# Editing a nanobody against a recombinase family protein

The starting design was a nanobody (VHH) modelled against the helices and loops of a recombinase family protein from Actinomycetota, possibly a single domain of it. All structures and binding effects described here came from computation, not from experiment.

Target sequence: MKPLMYGYVRVADEAQDDEINQTEGALRSFADTEGYCYATTFYEHQSGSHAAFEELTEELQRADAHYVVVLSLDHVSRHPLLRSHMLRRLEAHANALVLTVEP

Starting nanobody: QWQLVESGGGLVQAGGSLRLSCTASGFILEDYLNAWYRQTAGNEREWVAFILDGRYLDYAKSVKGRFTISRDNAKNTVYLQMNSLKPEDTAVYYCATGDPYLNDDEGDYYWGQGTPVTVSS

Backbone model:
Amino acid sequence: MKPLMYGYVRVADEAQDDEINQTEGALRSFADTEGYCYATTFYEHQSGSHAAFEELTEELQRADAHYVVVLSLDHVSRHPLLRSHMLRRLEAHANALVLTVEP
Amino acid sequence: QWQLVESGGGLVQAGGSLRLSCTASGFILEDYLNAWYRQTAGNEREWVAFILDGRYLDYAKSVKGRFTISRDNAKNTVYLQMNSLKPEDTAVYYCATGDPYLNDDEGDYYWGQGTPVTVSS
Repeated sequence: MKPLMYGYVRVADEAQDDEINQTEGALRSFADTEGYCYATTFYEHQSGSHAAFEELTEELQRADAHYVVVLSLDHVSRHPLLRSHMLRRLEAHANALVLTVEP
Repeated sequence: QWQLVESGGGLVQAGGSLRLSCTASGFILEDYLNAWYRQTAGNEREWVAFILDGRYLDYAKSVKGRFTISRDNAKNTVYLQMNSLKPEDTAVYYCATGDPYLNDDEGDYYWGQGTPVTVSS
């Protein structure tokens, strides 16, 4: 049984649908290649928001899922303290890890 | 023009409490990450706490459980409630504000002028 994997994408205000679709495609392709069952993508649309990250955390708890994929950790946050906090929060509340497509 | 004004510092006995305030003018604190740092003579500034919203906040290990950061959006003010103070908490405390999605360096933050805190034995 392949483990579930959820995507998380922070969408820039001026991002076009093609860019968003390409990003999601990269996440799904990563999951497929690495042996995960891709469940769905959470999109963070508002600059400065983490509402979708909170919804993702709740979904991971509900589904007993432990894997999230992002293009890069900048999608979580570019701010080192906030990024570290968000990663620790995900680990503490859902026992989940964030994997990156790009190194 | 943006301003951050800190207040509430002073001299307090070990085990005592202080509440620091930082009031912003010219911009809305709620739109940014708000943080407290502290600095002792001859040392680099040390991060103490940040708040982005009520669920996204954190503390340095040395103050966790003793200090509480909060924000009153109606007053455009961020607070640091400091309880169970120790002599090692003696420092100048700085309020700082930055955009967590544009700035990846604490040096790009907007800073207050600092409020000194002295905790005596």

Residues are numbered sequentially along each chain, not by an antibody scheme. The nanobody's second binding loop, CDR2, lay against a helical surface that included target Leu81, Leu82 and His85, with framework Trp47 also resting on Leu81. Its CDR3 reached target Arg10 and the loops around Gly48 and Arg78, while CDR1 and CDR3 met at target His79. Each trial edited the current lead, meaning the best design up to that point.

## Trial 1: Positions 56 and 100

The edits were tyrosine 56 to leucine in CDR2 and proline 100 to leucine in CDR3. Tyr56 had packed against target His50, Glu54, Leu82, His85, Met86 and Arg89, and Pro100 had shared a backbone hydrogen bond with target His79.

The variant was predicted to bind more weakly and was dropped. It could not be placed reliably on the target. Leucine may have covered too little of the surface under the tyrosine ring, or losing proline may have loosened CDR3.

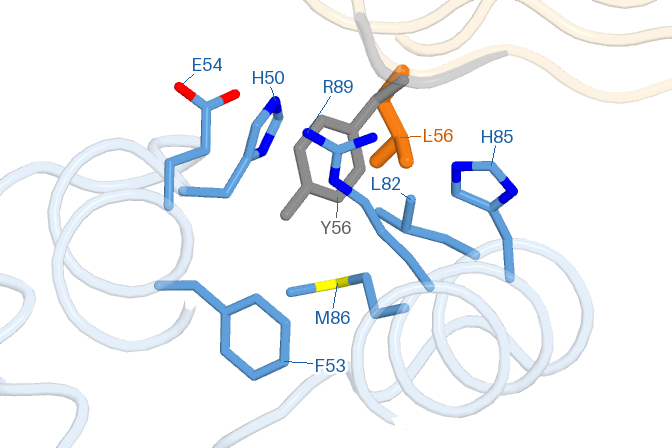
Tyrosine 56 to leucine, overlaid on the earlier pose, with the old side chain gray, the new one orange and target residues, including His50, Leu82 and His85, blue. Dashes in these pictures mark polar contacts in a single prediction; the text goes by what most predictions agree on, which may be fewer bonds.

## Trial 2: Positions 56 and 57

This trial changed tyrosine 56 to glutamine and leucine 57 to glutamine. Beside the broadly packed Tyr56, Leu57 had only grazed target His85.

Together the edits were predicted to weaken binding, and the lead stood. No dependable pose emerged. Glutamine can form hydrogen bonds, but it plausibly made a poor substitute for a wide aromatic face.

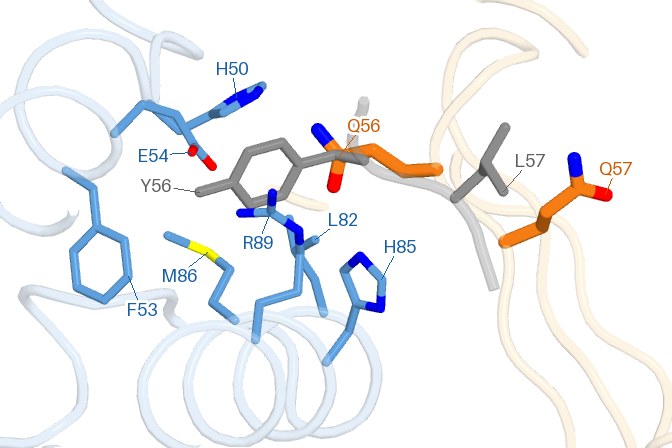
Tyrosine 56 to glutamine and leucine 57 to glutamine, near target His50, Glu54 and His85.

## Trial 3: Positions 52 and 56

Within CDR2, leucine 52 to phenylalanine was paired with tyrosine 56 to valine. Both original residues had leaned on target Leu82.

Predicted binding was weaker, so neither edit was kept. The bound arrangement was uncertain, but a ring at 52 apparently could not make up for a small side chain at 56. All three Tyr56 replacements had fared worse, although each came with a second edit.

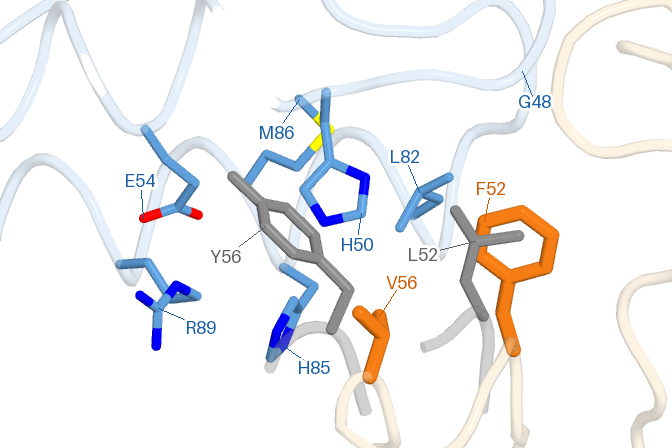
Leucine 52 to phenylalanine and tyrosine 56 to valine, with target His50, Leu82 and His85.

## Trial 4: Positions 33 and 101

The edits were leucine 33 to asparagine in CDR1 and tyrosine 101 to glutamine in CDR3. Leu33 had rested on target His79. Tyr101 had packed against target Arg10 and Gly48, with hydrogen bonds to Arg10 and the Ser49 backbone.

This design was predicted to bind more weakly and was set aside. Its contacts could not be assigned with confidence. Both edits traded packing surface for a polar amide, and either could have been responsible.

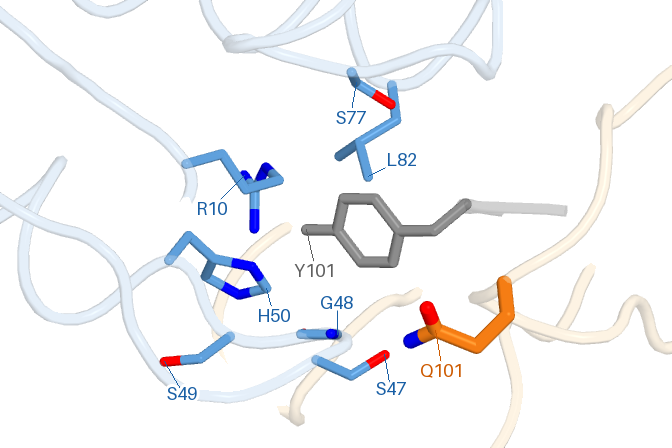
Tyrosine 101 to glutamine, overlaid on the earlier pose beside target Arg10, Gly48 and Ser49.

## Trial 5: Positions 53 and 55

Aspartate 53 to serine and arginine 55 to glycine removed two charges from CDR2. Asp53 had hydrogen-bonded to target His50. Arg55 had formed a salt bridge with target Glu54, while sitting near the like charge of target Arg89.

The pair was predicted to weaken binding and was discarded. No trustworthy pose was found. Any relief from repulsion may have been outweighed by lost polar contacts or by glycine's flexibility.

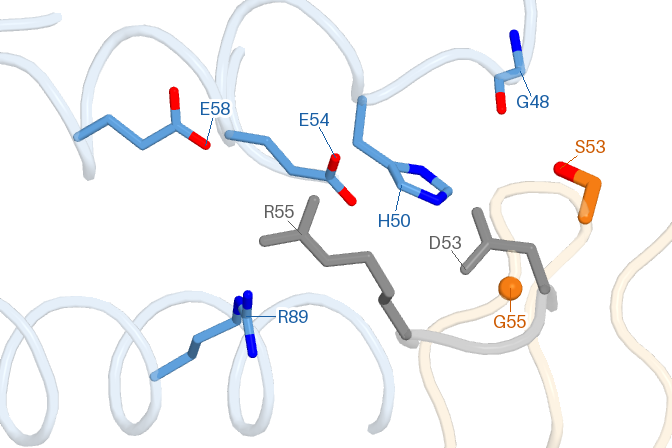
Aspartate 53 to serine and arginine 55 to glycine, overlaid on the earlier pose near target His50, Glu54 and Arg89.

## Trial 6: Positions 57 and 109

Leucine 57 to histidine came with tyrosine 109 to glutamine in CDR3. Leu57 had brushed target His85, whereas Tyr109 had both packed against and hydrogen-bonded to target His79.

Predicted binding was about the same, and the lead was retained. His57 still only brushed His85, and Gln109 made little contact with His79. Tyr109's contacts therefore seemed dispensable, unless the other edit had offset their loss.

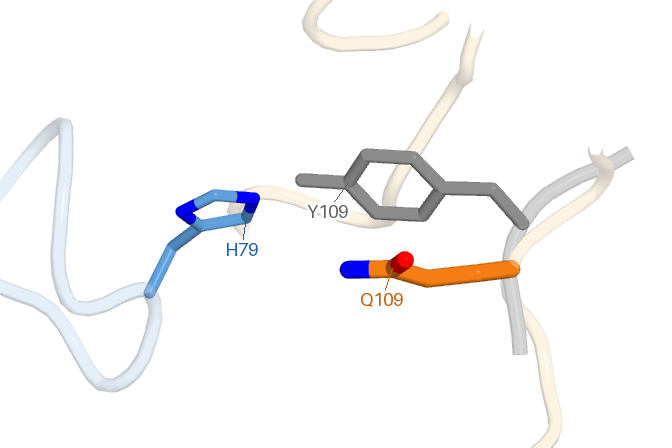
Tyrosine 109 to glutamine beside target His79.

## Trial 7: Positions 101 and 103

CDR3 received tyrosine 101 to asparagine and asparagine 103 to histidine. Tyr101 had engaged target Arg10, Gly48 and Ser49, and Asn103 had lightly touched target His79.

The variant was predicted to bind about as tightly as the current lead and was not adopted. Asn101 hydrogen-bonded to target Ser47 and the Gly48 backbone, His103 grazed target Arg78, and binder Asp104 gained packing against target Pro80. These contacts may have compensated for the missing ring.

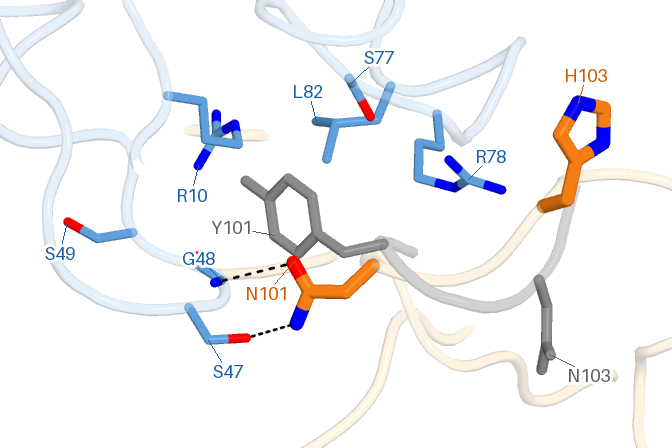
Tyrosine 101 to asparagine and asparagine 103 to histidine, with target Arg10, Ser47, Gly48 and Arg78.

## Trial 8: Positions 33 and 50

Leucine 33 to asparagine was now combined with phenylalanine 50 to leucine in CDR2. Leu33 had contacted target His79, and Phe50 had lain across target Leu81, Leu82 and His85.

Weaker binding was predicted, leaving the lead unchanged. The model gave no reliable placement. Reduced nonpolar packing was a plausible cause, but Phe50's share could not be separated from Leu33's.

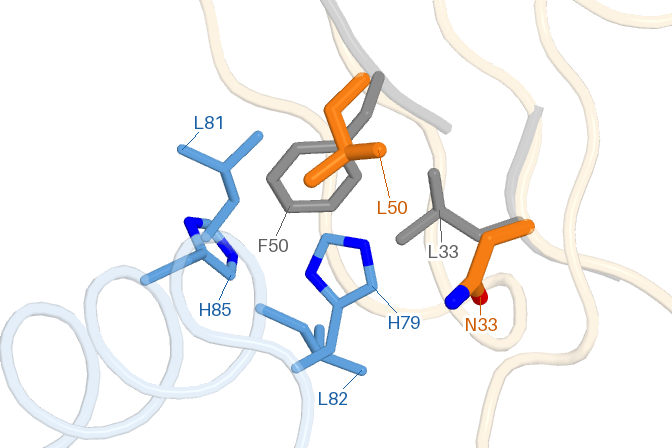
Leucine 33 to asparagine and phenylalanine 50 to leucine, overlaid on the earlier pose by target His79, Leu81, Leu82 and His85.

## Trial 9: Position 104

The single edit was aspartate 104 to threonine in CDR3. Asp104 had formed a salt bridge with target Arg78.

It left predicted binding essentially unchanged and was not carried forward. Thr104 packed against Arg78, and binder Tyr101 gained packing with target Ser77 and Leu82. Salt bridges compete with water, so packing may have been an even exchange.

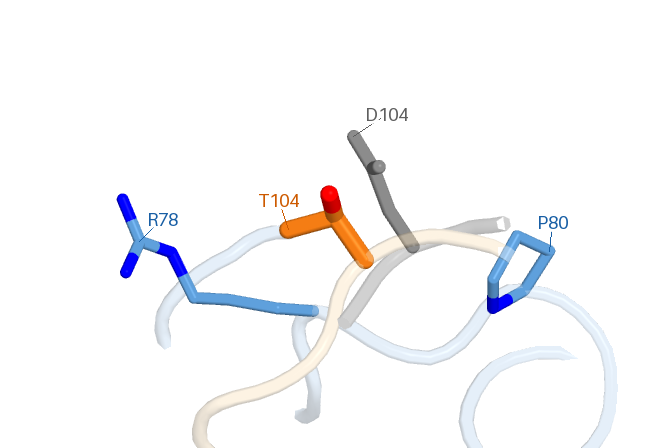
Aspartate 104 to threonine near target Arg78 and Pro80.

## Trial 10: Position 33

Leucine 33 to alanine shortened the CDR1 side chain that had rested on target His79.

This edit alone was predicted to weaken binding, and it was rejected. Although no pose was dependable, the result suggested that His79 needed leucine's nonpolar bulk beside it. That reading also fitted both variants carrying the polar Asn33.

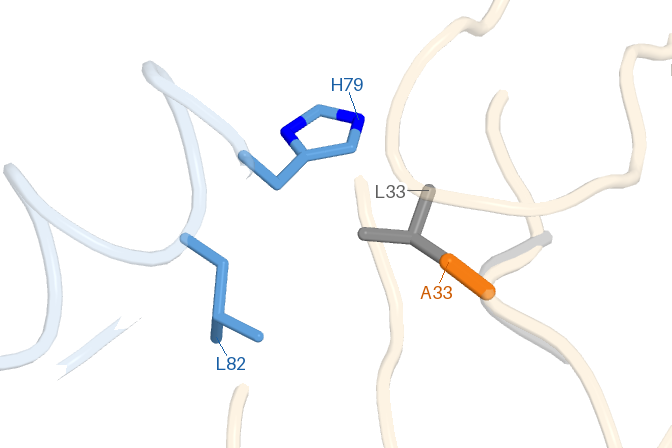
Leucine 33 to alanine, overlaid on the earlier pose with target His79 and Leu82.

## Trial 11: Positions 52 and 104

The edits were leucine 52 to isoleucine and aspartate 104 to glutamate. Leu52 had packed against target Leu82, and Asp104 had paired with target Arg78.

The design was predicted to bind more weakly and was dropped. Its position on the target was unresolved. Both edits preserved chemical character, so shape was the likelier problem: isoleucine branches closer to the backbone, and glutamate carries its charge farther out.

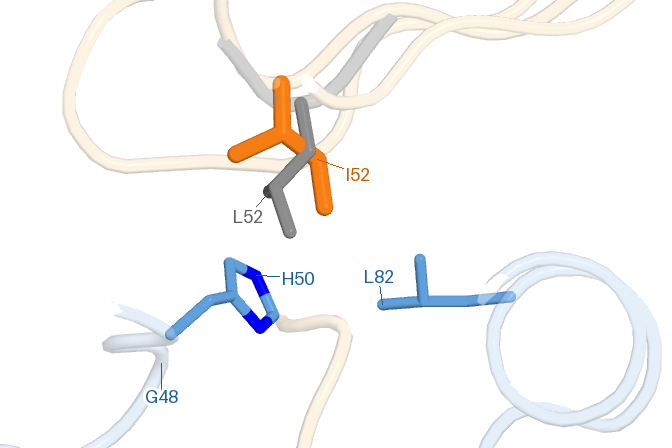
Leucine 52 to isoleucine among target Gly48, His50 and Leu82.

## Trial 12: Positions 102 and 103

Leucine 102 to glutamate and asparagine 103 to serine altered adjacent CDR3 residues. Leu102 had made no lasting target contact, and Asn103 had only skimmed target His79.

The variant was predicted to bind more tightly and became the current lead. Glu102 made a hydrogen bond through its backbone to target Arg78, and Ser103 bonded backbone to backbone with His79. Binder Tyr101 added a hydrogen bond to target His50, packing against Ser77 and a backbone pairing with Arg78. So much backbone involvement suggested that the two edits had helped CDR3 settle along the target loop.

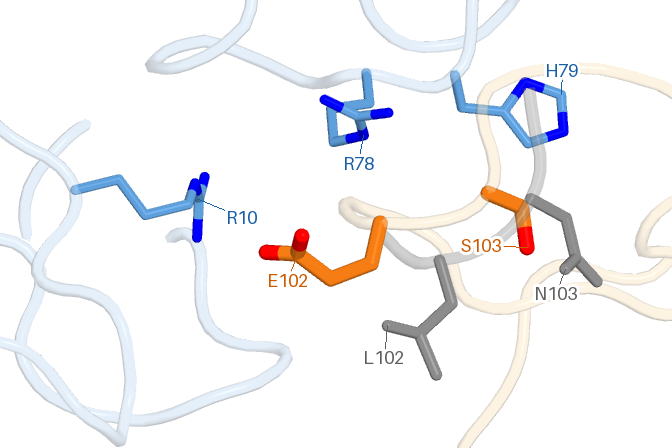
Leucine 102 to glutamate and asparagine 103 to serine, with target Arg10, Arg78 and His79.

## Trial 13: Positions 58 and 102

Aspartate 58 to glycine in CDR2 accompanied glutamate 102 to phenylalanine. Asp58 had formed a salt bridge with target Arg88, and Glu102 had its backbone bond to target Arg78.

This combination was predicted to bind far more weakly and was discarded. No credible pose remained. Removing two negative charges facing an arginine-rich surface was a likely cause, though neither edit was tested alone.

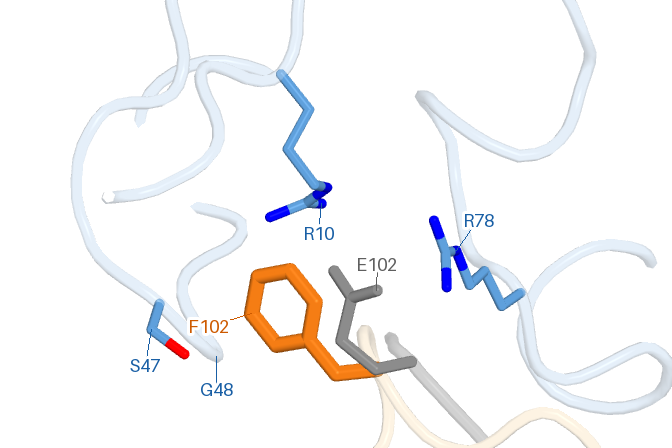
Glutamate 102 to phenylalanine near target Arg10, Ser47 and Arg78.

## Trial 14: Positions 98 and 104

In CDR3, glycine 98 to serine was combined with aspartate 104 to threonine. Gly98 had lacked any consistent target contact, while Asp104 had packed against target Arg78 and formed a salt bridge with it.

The edits were predicted to strengthen binding, and both entered the current lead. Ser98 hydrogen-bonded to target His79, while Thr104 only grazed target Arg78 and Pro80. Binder Asp58 gained packing and a hydrogen bond with target His85. In exchange, binder Phe50 and Tyr101 lost packing against target Leu82 and Ser49, respectively, and Pro100 lost a backbone bond to target Ser77. Thr104 alone had been neutral, which pointed toward Ser98, but that comparison involved an earlier lead.

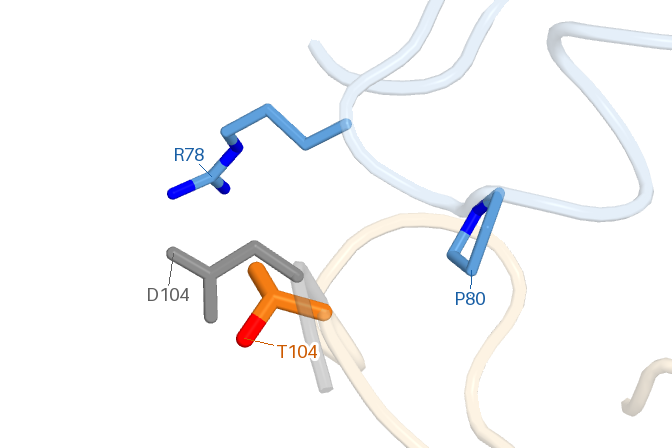
Aspartate 104 to threonine beside target Arg78 and Pro80.

## Trial 15: Positions 100 and 102

The edits were proline 100 to serine and glutamate 102 to tryptophan. In the current lead, Pro100 had only faint contact with target Ser77, His79 and Leu82, as had Glu102 with target Ser47 and Arg78.

Binding was predicted to weaken, so the lead stayed. Ser100 grazed His79, Trp102 packed against target Arg10, and binder Phe50 regained target Leu82. These contacts did not explain the decline. Proline's rigidity or glutamate's charge may have mattered without close contact.

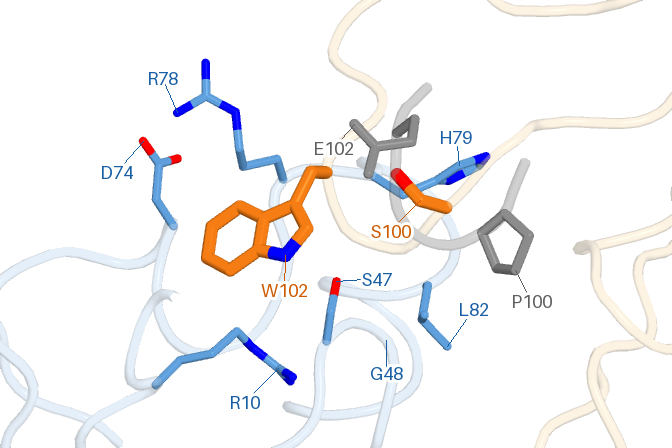
Proline 100 to serine and glutamate 102 to tryptophan, with target Arg10, Arg78 and His79.

## Trial 16: Position 103

Serine 103 to threonine added a methyl group to a CDR3 residue that now only brushed target Arg78 and His79.

Predicted binding hardly moved, and serine was retained. Thr103 lightly touched the same residues and target Pro80, suggesting room for the methyl but little for it to grip.

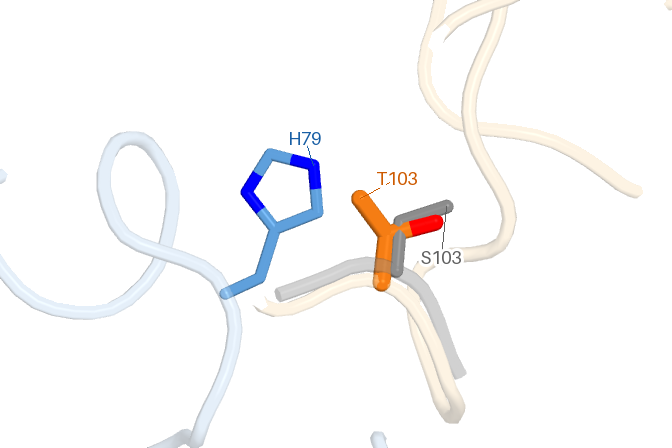
Serine 103 to threonine next to target His79.

## Trial 17: Positions 101 and 109

Tyrosine 101 to phenylalanine and tyrosine 109 to phenylalanine removed two hydroxyls from CDR3. In this lead, Tyr101 had packed against target Ser47 and Gly48, and Tyr109 against target His79.

The variant was predicted to bind about equally well and did not replace the lead. Phe101 kept the Gly48 contact, Phe109 stayed on His79, and binder Phe50 regained target Leu82. Neither hydroxyl appeared essential.

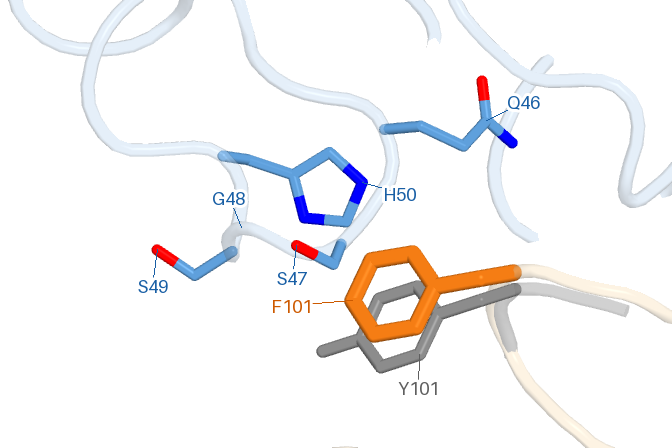
Tyrosine 101 to phenylalanine beside target Ser47, Gly48 and Ser49.

## Trial 18: Position 58

Aspartate 58 to glutamate lengthened a CDR2 acid by one carbon. Asp58 had a salt bridge to target Arg88, plus packing and a hydrogen bond with target His85.

The edit was predicted to strengthen binding and was kept. Glu58 preserved those interactions, while three others returned: binder Phe50 with target Leu82, Pro100 with target Ser77, and Tyr101 with target Ser49. The longer reach may have held Arg88 while letting the other loop residues sit more comfortably.

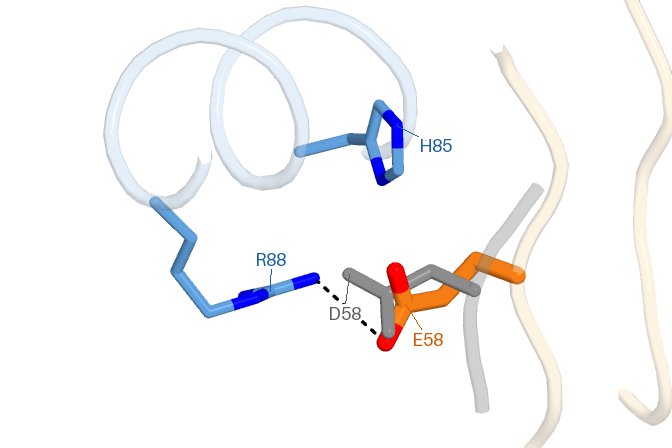
Aspartate 58 to glutamate with target His85 and Arg88.

## The resulting design

The best design came from trial 18: QWQLVESGGGLVQAGGSLRLSCTASGFILEDYLNAWYRQTAGNEREWVAFILDGRYLEYAKSVKGRFTISRDNAKNTVYLQMNSLKPEDTAVYYCATSDPYESTDEGDYYWGQGTPVTVSS

It carried aspartate 58 to glutamate, glycine 98 to serine, leucine 102 to glutamate, asparagine 103 to serine and aspartate 104 to threonine. It was predicted to bind far more tightly than the start. In its interface, modelled with moderate confidence, Glu102 formed a salt bridge with target Arg78, and Thr104 packed against the same arginine.

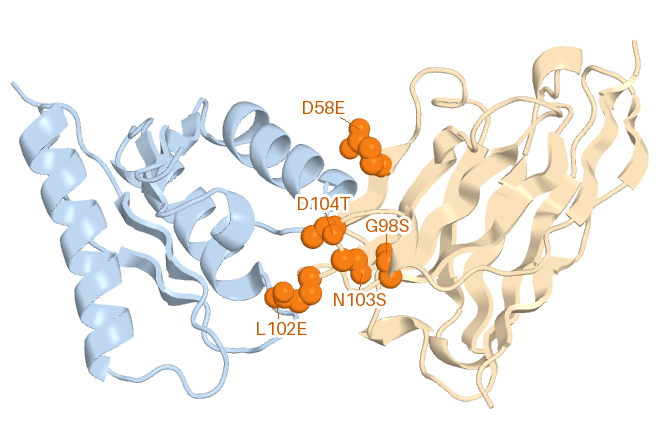
The whole final complex, with the target pale blue, the binder pale orange and side chains that differ from the start as orange spheres.

## What this target wants from a binder

The predictions favored nonpolar packing against target His79 and the Leu81–Met86 surface, supplied by binder Leu33, Phe50, Leu52 and the broad ring of Tyr56. Of these, only Leu33 was tested alone, and the neighboring Trp47 contact was never tested.

Around that core, they favored acids facing the target's arginines: glutamate over aspartate at 58 for Arg88, and glutamate at 102 near Arg78. Small polar residues at 98 and 103 accompanied predicted gains along the target's Arg78–His79 loop. Binder positions 57, 101, 104 and 109 tolerated some substitutions.

The predictions argued against shrinking Leu33 and, on the evidence of paired edits, against replacing the CDR2 rings, stripping the polar contacts of Asp53 and Arg55, or putting a bulky aromatic at 102. The sharpest predicted loss came from removing the acids at 58 and 102 together.